Engineer: What is the target?

Analyst: It is a cyclin-like domain-containing protein from a flowering plant, possibly just one domain of it. The site is mostly helical, with nonpolar side chains amid polar and charged ones.

Engineer: The target sequence is: MKILGEALKLCQPINSNSISVHRPRFCTLLQLNKSAQELAAHIGEVVINKCFCTRRNPISISAADIYLACQLEDKRKTQAEICKVTGLTEVTLCKVYKELQQCPP

The starting design, an 82-residue minibinder, is: MSIIEILHEIFDKFGDIFGDFLNKLFDIVDDVMKDDDDDDKKKKKLIKKIKKALEKEAEKLKEKKPELYPEFIELIEKIAKS

Here is the predicted structure of the unmutated complex.
């Protein structure tokens, strides 16, 4: 297996378009306001640009971005609510969040 | 105007010049959410810590692109009022 082949798979199956498809659905189900949705989208773009070598699936990345944005709202969402909508376990959400928290600048 | 609206504007206008602010934001949220405070106290802690982190970014911005500094400081002051 060649590094180039892995890079091409990363660019096609896991890209910003895949993450941007899932995020609006989750935001609708969680009833987030527009500002929280837009901030989560910006966070996701920064994460992809800085941490594109991280191999988490787009659902996991979207959930962590949404969790961060949600904590800044007046009506915060719990990890359990986000996990219910996204299908992640709370353990997985915490792991992905900490990976993004520790991503190099 | 809420803190999330102000942060959205900051990321929209200045996000490409940030160094480690996003990492700091993840850290601040994690740290504040660990506390056994009520929602109002957590919100005040978030505002205080985010403002402090943005002030450090403003000092970096002043050195790199001083022409943008006044607008950035104005947004930081809006966070203090949120």
């Amino acid at each position: 297996m060649k590094i180039l082949g892995e890079a091409l798979k990363l660019c096609q199956p896991i890209n910003s378009n895949s993450i941007s498809v899932h995020r609006p659905r989750f935001c609708t189900l969680l009833q987030l306001n527009k500002s929280a949705q837009e901030l989560a989208a910006h966070i996701g773009e920064v994460v992809i640009n800085k941490c594109f070598c991280t191999r988490r699936n787009p659902i996991s990345i979207s959930a962590a971005d949404i969790y961060l944005a949600c904590q800044l709202e007046d009506k915060r969402k719990t990890q359990a609510e986000i996990c219910k909508v996204t299908g992640l376990t709370e353990v997985t959400l915490c792991k992905v969040y900490k990976e993004l928290q520790q991503c190099p600048p | 105007m809420s803190i999330i609206e102000i942060l959205h504007e900051i990321f929209d206008k200045f996000g490409d010049i940030f160094g480690d602010f996003l990492n700091k934001l993840f850290d601040i949220v994690d740290d504040v959410m660990k506390d056994d405070d009520d929602d109002d106290k957590k919100k005040k802690k978030l505002i205080k810590k985010i403002k402090k982190a943005l002030e450090k970014e403003a000092e970096k911005l002043k050195e790199k692109k001083p022409e943008l500094y006044p607008e950035f400081i104005e947004l930081i002051e809006k966070i203090a009022k949120s």

How do they meet?

Analyst: The binder's first helix lies against target L39 and H42, its second runs across target L68, Y97 and Q101, and its third reaches target D74 and R76. All structures here, and all judgments of whether binding rises, falls or holds, are computed rather than measured.

Engineer: With N23M+K43Q in the binder, would you expect stronger or weaker binding?

Analyst: Neither; it is predicted to be comparable. Binder N23, in the second helix, hydrogen-bonds to the backbone of target Q101 and C103, whereas methionine rests against target K50. In the third helix, binder position 43 trades a salt bridge with target D74 for a hydrogen bond to target R76. Gains and losses may cancel, and neither mutation is kept.

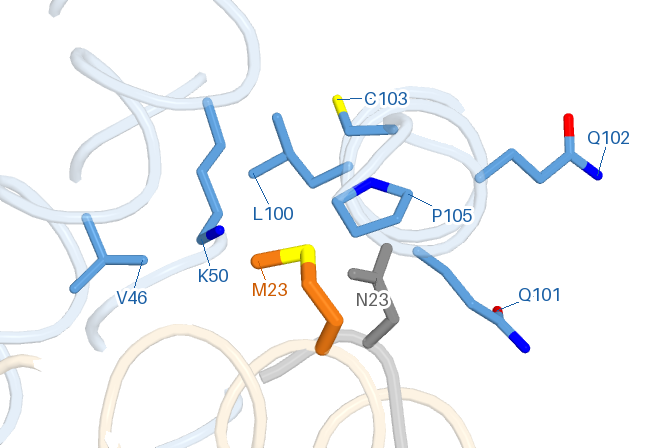
N23M near target K50, Q101 and C103, with the old side chain gray, the new one orange and target residues blue. Dashes in these pictures mark polar contacts in a single prediction; the text follows the consensus of the predictions, so the two can differ.

Engineer: Describe the change in predicted affinity from F26A.

Analyst: It falls sharply, and no reliable binding arrangement emerges. Binder F26, in the second helix, nestles among target I43, L68, Y97, L100 and Q101. Alanine's methyl group would probably leave that largely hydrophobic pocket empty.

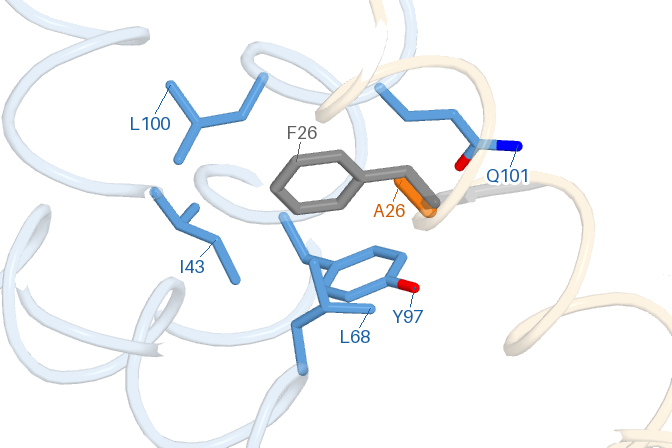
F26A laid onto the earlier design's pose, near target I43, L68, Y97 and L100.

Engineer: Does I4V improve predicted binding?

Analyst: Yes. Binder I4, early in the first helix, touches target S35, A36, L39 and L72. Valine, one carbon smaller, keeps these except A36 and adds target E73. It may fit more comfortably while still covering the leucines. This variant becomes the working design.

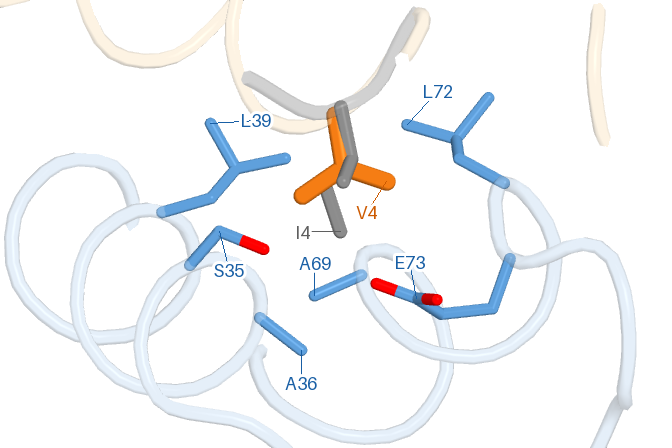
I4V beside target S35, L39, L72 and E73.

Engineer: Up, down or flat: what is the prediction for F26W?

Analyst: Down. Tryptophan keeps most of phenylalanine's partners and hydrogen-bonds to target Y97, but swaps target I43 for V47. Meanwhile binder L25 loses its contact with target L68. The larger ring seems to fit at its neighbors' expense, so F26 stays.

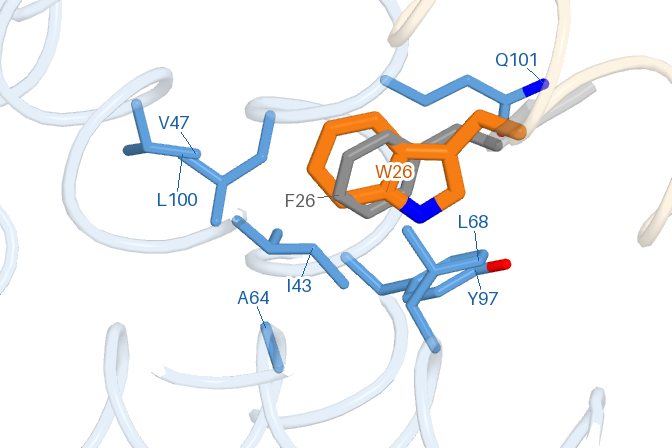
F26W among target I43, V47, L68 and Y97.

Engineer: Would D27E give a stronger or weaker binder?

Analyst: Neither, as modelled. Binder D27, in the second helix, touches and hydrogen-bonds to target Q101. The longer glutamate keeps the contact without the bond, suggesting that bond is dispensable. The working design is unchanged.

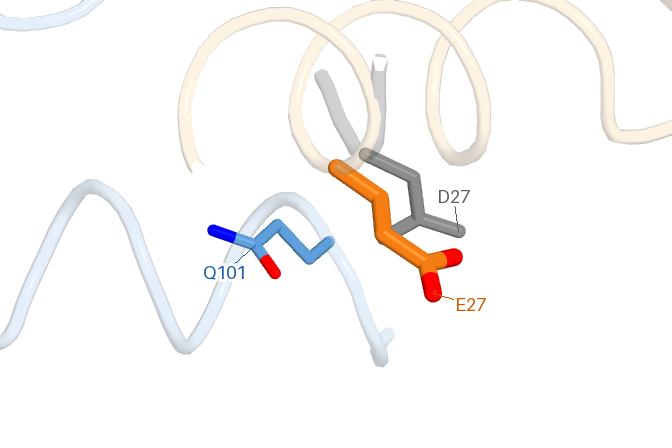
D27E next to target Q101.

Engineer: What happens to predicted affinity with E5D+H8S?

Analyst: It rises. In the first helix, binder E5 only grazes target S35, while the shorter aspartate hydrogen-bonds to it. Binder H8 lies against target E38, L39 and H42, bonding to H42; serine instead bonds to the backbone of L39. Binder F11 also gains target I43. Shorter side chains may let the helix settle better, though neither mutation can take the credit alone. Both join I4V in the working design.

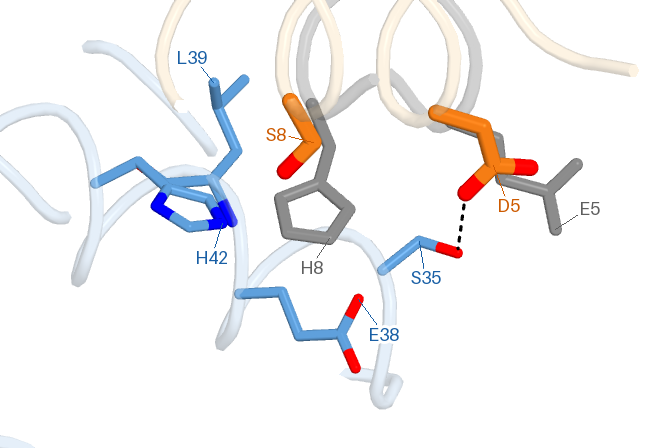
E5D+H8S facing target S35, E38, L39 and H42.

Engineer: Is F26L predicted to improve binding?

Analyst: No, it makes it much worse, with no dependable model of the complex. Binder F26 now sits against target L68, Y97, L100 and Q101. Leucine is hydrophobic too, but smaller and branched, so the pocket apparently needs the ring's size or flatness.

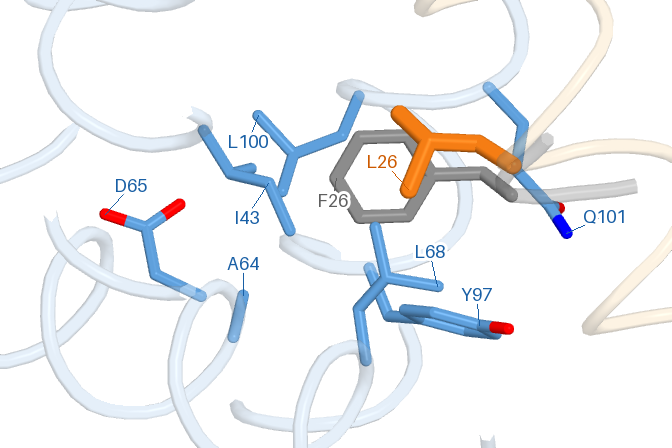
F26L near target L68, Y97, L100 and Q101.

Engineer: Which way does the prediction go for F11Y+V29L?

Analyst: Far down; the binder has no convincing placement. Binder F11 covers target L39, H42, I43 and V46, and binder V29, in the second helix, meets target L68, Q71 and L72. Tyrosine could bury a polar hydroxyl and leucine could crowd a snug contact, but their effects cannot be separated. Both are dropped.

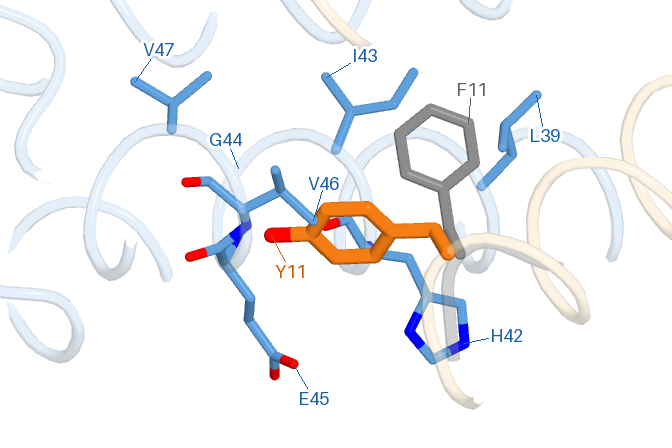
F11Y laid onto the earlier design's pose, near target L39, H42, I43 and V46.

Engineer: With N23K, is the binder expected to be stronger or weaker?

Analyst: Weaker. Binder N23 now touches target F52 and bonds to the backbone of target L100, Q101 and C103. Lysine retains the C103 bond and leans on F52 and P105, while binder L7 and F11 lose contacts with target L39 and I43. The methionine variant gave up backbone bonds without a penalty, so the added charge or shifted packing may matter more. N23 remains.

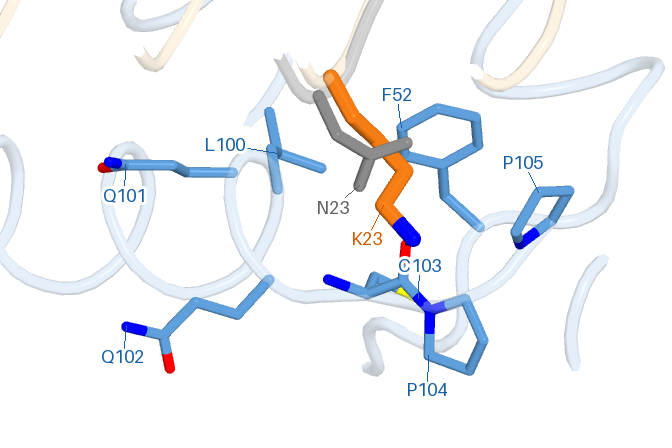
N23K beside target F52, C103 and P105.

Engineer: How does predicted affinity respond to M33Q?

Analyst: It holds steady. Binder M33, late in the second helix, rests on target Q71 and R76; glutamine only brushes these and Y67. Packing on this polar rim appears to add little, and the mutation is not adopted.

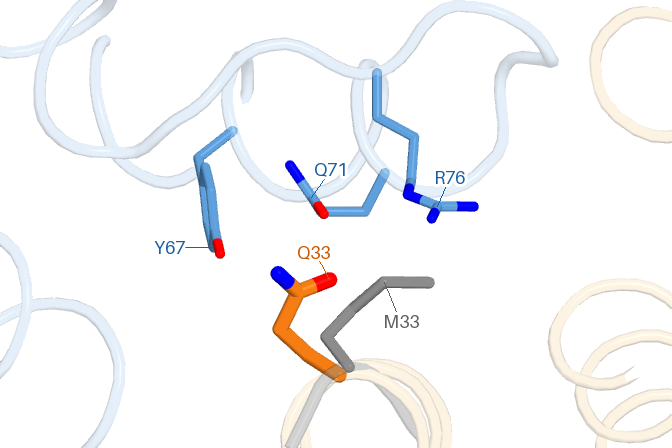
M33Q near target Y67, Q71 and R76.

Engineer: Does F11L+D30I improve binding in the model?

Analyst: No, it makes it far worse. Leucine at binder position 11 keeps target H42 and I43 but loses L39 and V46. Isoleucine at binder position 30, in the second helix, still touches target Y97 but cannot form aspartate's salt bridge with target K98. Either loss could be responsible, and the working design stands.

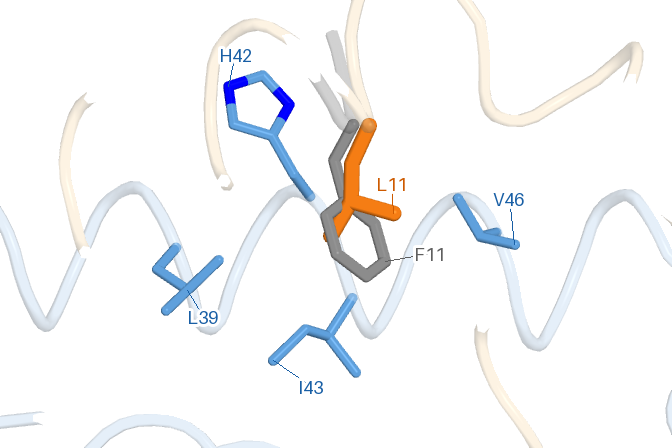
F11L facing target L39, H42, I43 and V46.

Engineer: Is D5K+G19E predicted to move binding up, down or not at all?

Analyst: It stays about flat. Lysine at binder position 5 gives up the hydrogen bond to target S35. Glutamate at binder loop position 19 merely skims target K50 and P105, as glycine does. Both positions look peripheral enough to tolerate a new charge. Neither mutation carries forward.

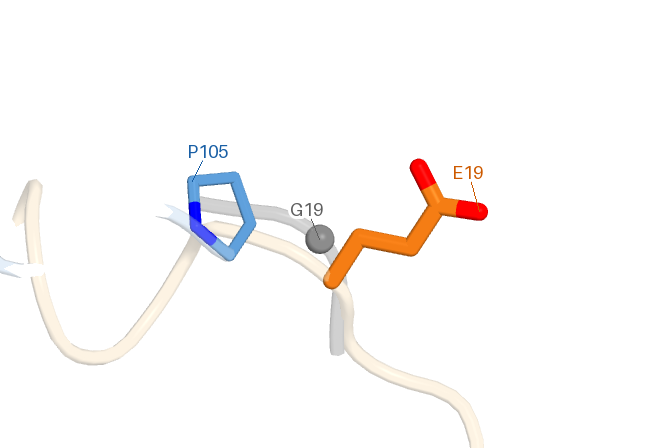
G19E near target P105.

Engineer: Would you expect M1S to strengthen or weaken binding?

Analyst: It is predicted to strengthen it. Binder M1, at the start of the chain, has no lasting contact with the target. Serine hydrogen-bonds to target E73 through both its backbone and its side chain, and binder L25 gains target L72. A small hydrogen-bond donor plausibly suits that acidic residue and secures the binder's end. M1S joins the working design.

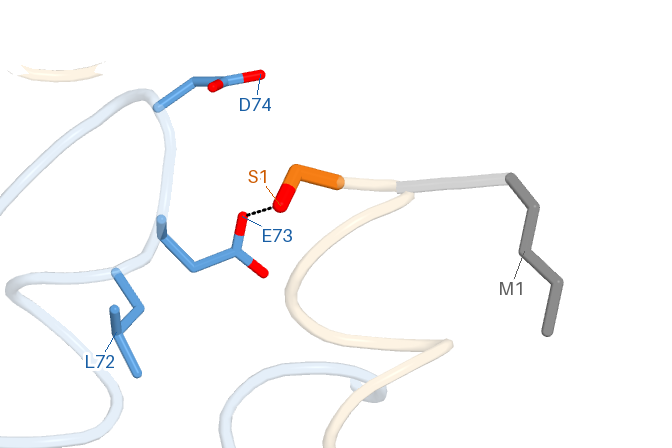
M1S near target L72, E73 and D74, with the old binder laid onto the new pose.

Engineer: Describe what S8N does to predicted affinity.

Analyst: It changes little. Asparagine keeps binder S8's bond to the backbone of target L39, adds one to that of S35, and touches target E38, L39 and H42. However, binder F11 loses target I43 and binder D12 loses H42, which may offset the gains. Serine stays.

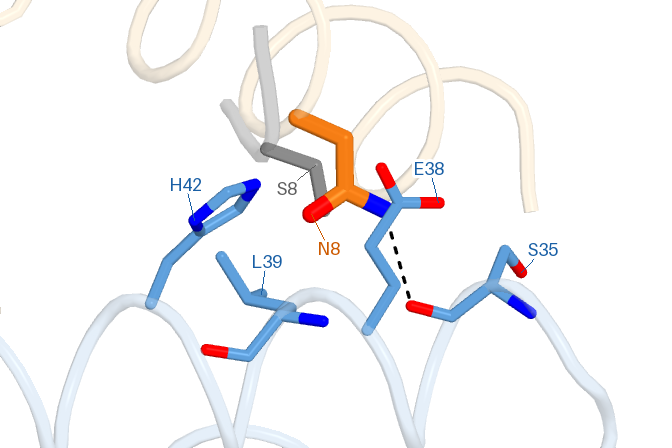
S8N beside target S35, E38, L39 and H42.

Engineer: With S1 now in place, does F26L improve predicted binding?

Analyst: No, it is again far worse, without a trustworthy bound structure. The added bonds to target E73 apparently cannot make up for removing the ring from between target L68, Y97 and L100.

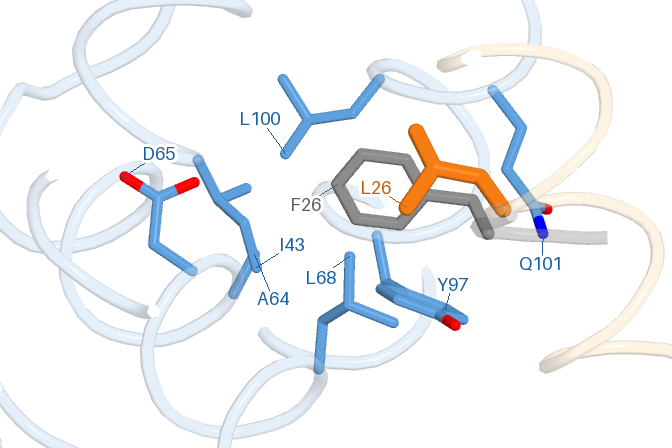
F26L among target L68, Y97, L100 and Q101.

Engineer: Up, down or flat for D27T+D39E?

Analyst: Flat, by prediction. Threonine at binder position 27 touches and bonds to target Q101 as aspartate does. Glutamate at binder position 39, in the third helix, preserves the salt bridge with target R76. Similar interactions probably explain the similar result, and the working design keeps both aspartates.

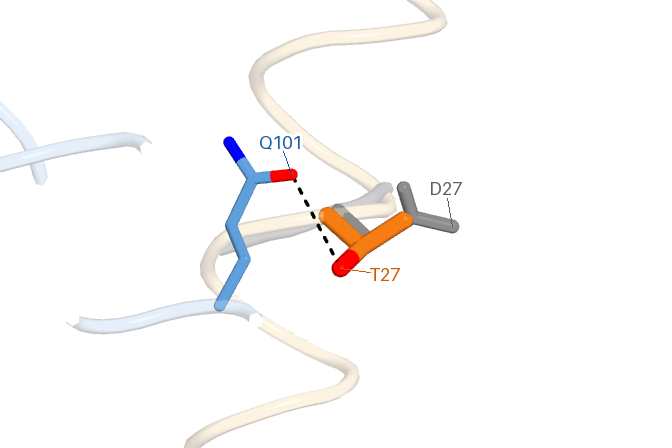
D27T next to target Q101.

Engineer: Would K43E make a stronger or weaker binder?

Analyst: A weaker one, computationally. Binder K43 pairs with target D74, and glutamate puts a negative charge beside that acid, although it gains a salt bridge with target R76. Binder S1 and S8 also lose bonds to target E73 and L39. Since the variant with neutral glutamine held level, repulsion is a likelier cause than the missing lysine. K43 is retained.

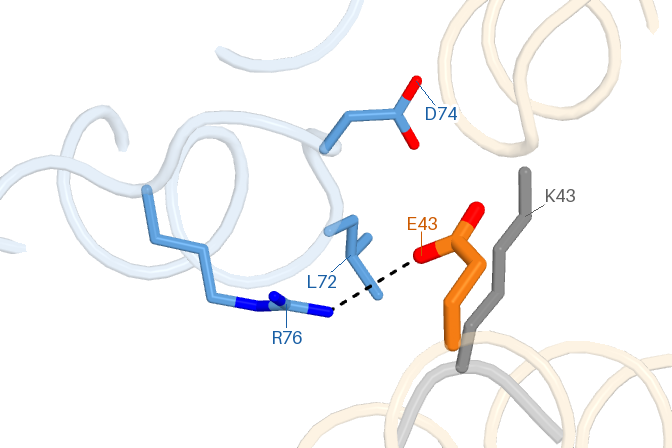
K43E near target L72, D74 and R76.

Engineer: What is the predicted effect of F26G on affinity?

Analyst: It drops steeply, and no credible complex forms. Glycine leaves no side chain to lie against target L68, Y97 and L100, and its flexibility may also unsettle the binder's second helix.

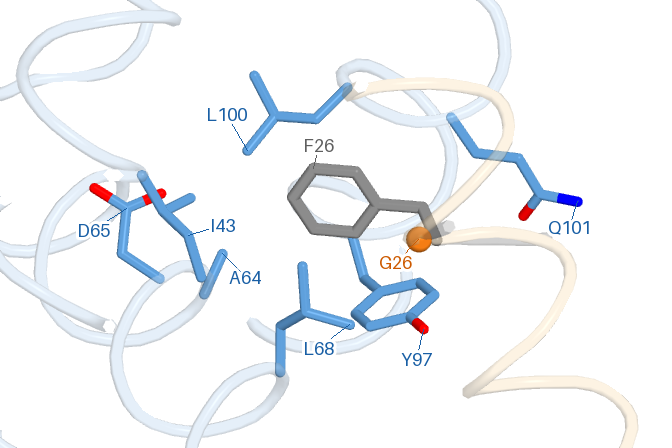
F26G laid onto the earlier design's pose, near target L68, Y97 and L100.

Engineer: Is F18I+L25H expected to improve binding?

Analyst: No, it is predicted to be much worse, and where the binder would sit is unclear. Binder F18, in a loop, bonds to target K50 through its backbone, which isoleucine could also do in principle. Binder L25 lies on target L68 and L72, where a polar histidine seems ill suited. That makes L25H a suspect, but neither mutation is isolated, and neither is kept.

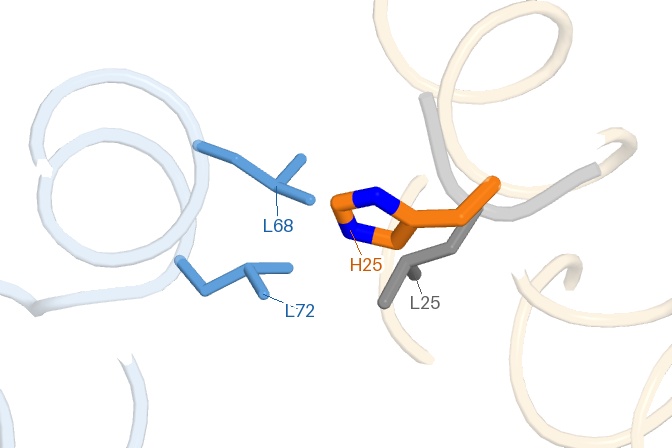
L25H laid onto the earlier design's pose, beside target L68 and L72.

Engineer: Which design comes out best overall?

Analyst: The one carrying M1S+I4V+E5D+H8S, which is predicted to bind far better than the starting design, with a confidently modelled interface. Its sequence is: SSIVDILSEIFDKFGDIFGDFLNKLFDIVDDVMKDDDDDDKKKKKLIKKIKKALEKEAEKLKEKKPELYPEFIELIEKIAKS

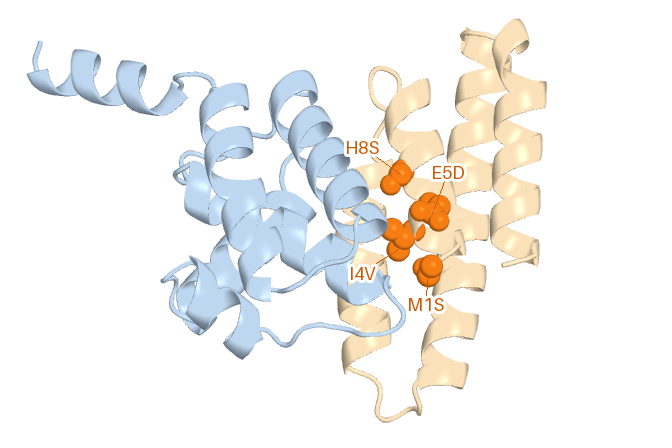
The final complex, with the target pale blue, the binder pale orange and side chains that differ from the start as orange spheres.

Engineer: What does this target want from a binder?

Analyst: The predictions favor phenylalanine at binder position 26, against target L68, Y97 and L100. Smaller replacements are very costly, and tryptophan also does worse. They also favor keeping binder F11 over target L39, I43 and V46, and binder L25 and V29 on target L68 and L72, though that evidence comes from paired mutations.

The predicted gains come from compact side chains near the binder's start: serine at position 1 for target E73, valine at 4 for target L39 and L72, and the combination of aspartate at 5 with serine at 8, where asparagine also serves. Binder positions 19, 27, 33 and 39 look more forgiving. The predictions argue against lysine at binder position 23, an acid at binder position 43 beside target D74, and disturbing the central hydrophobic contacts.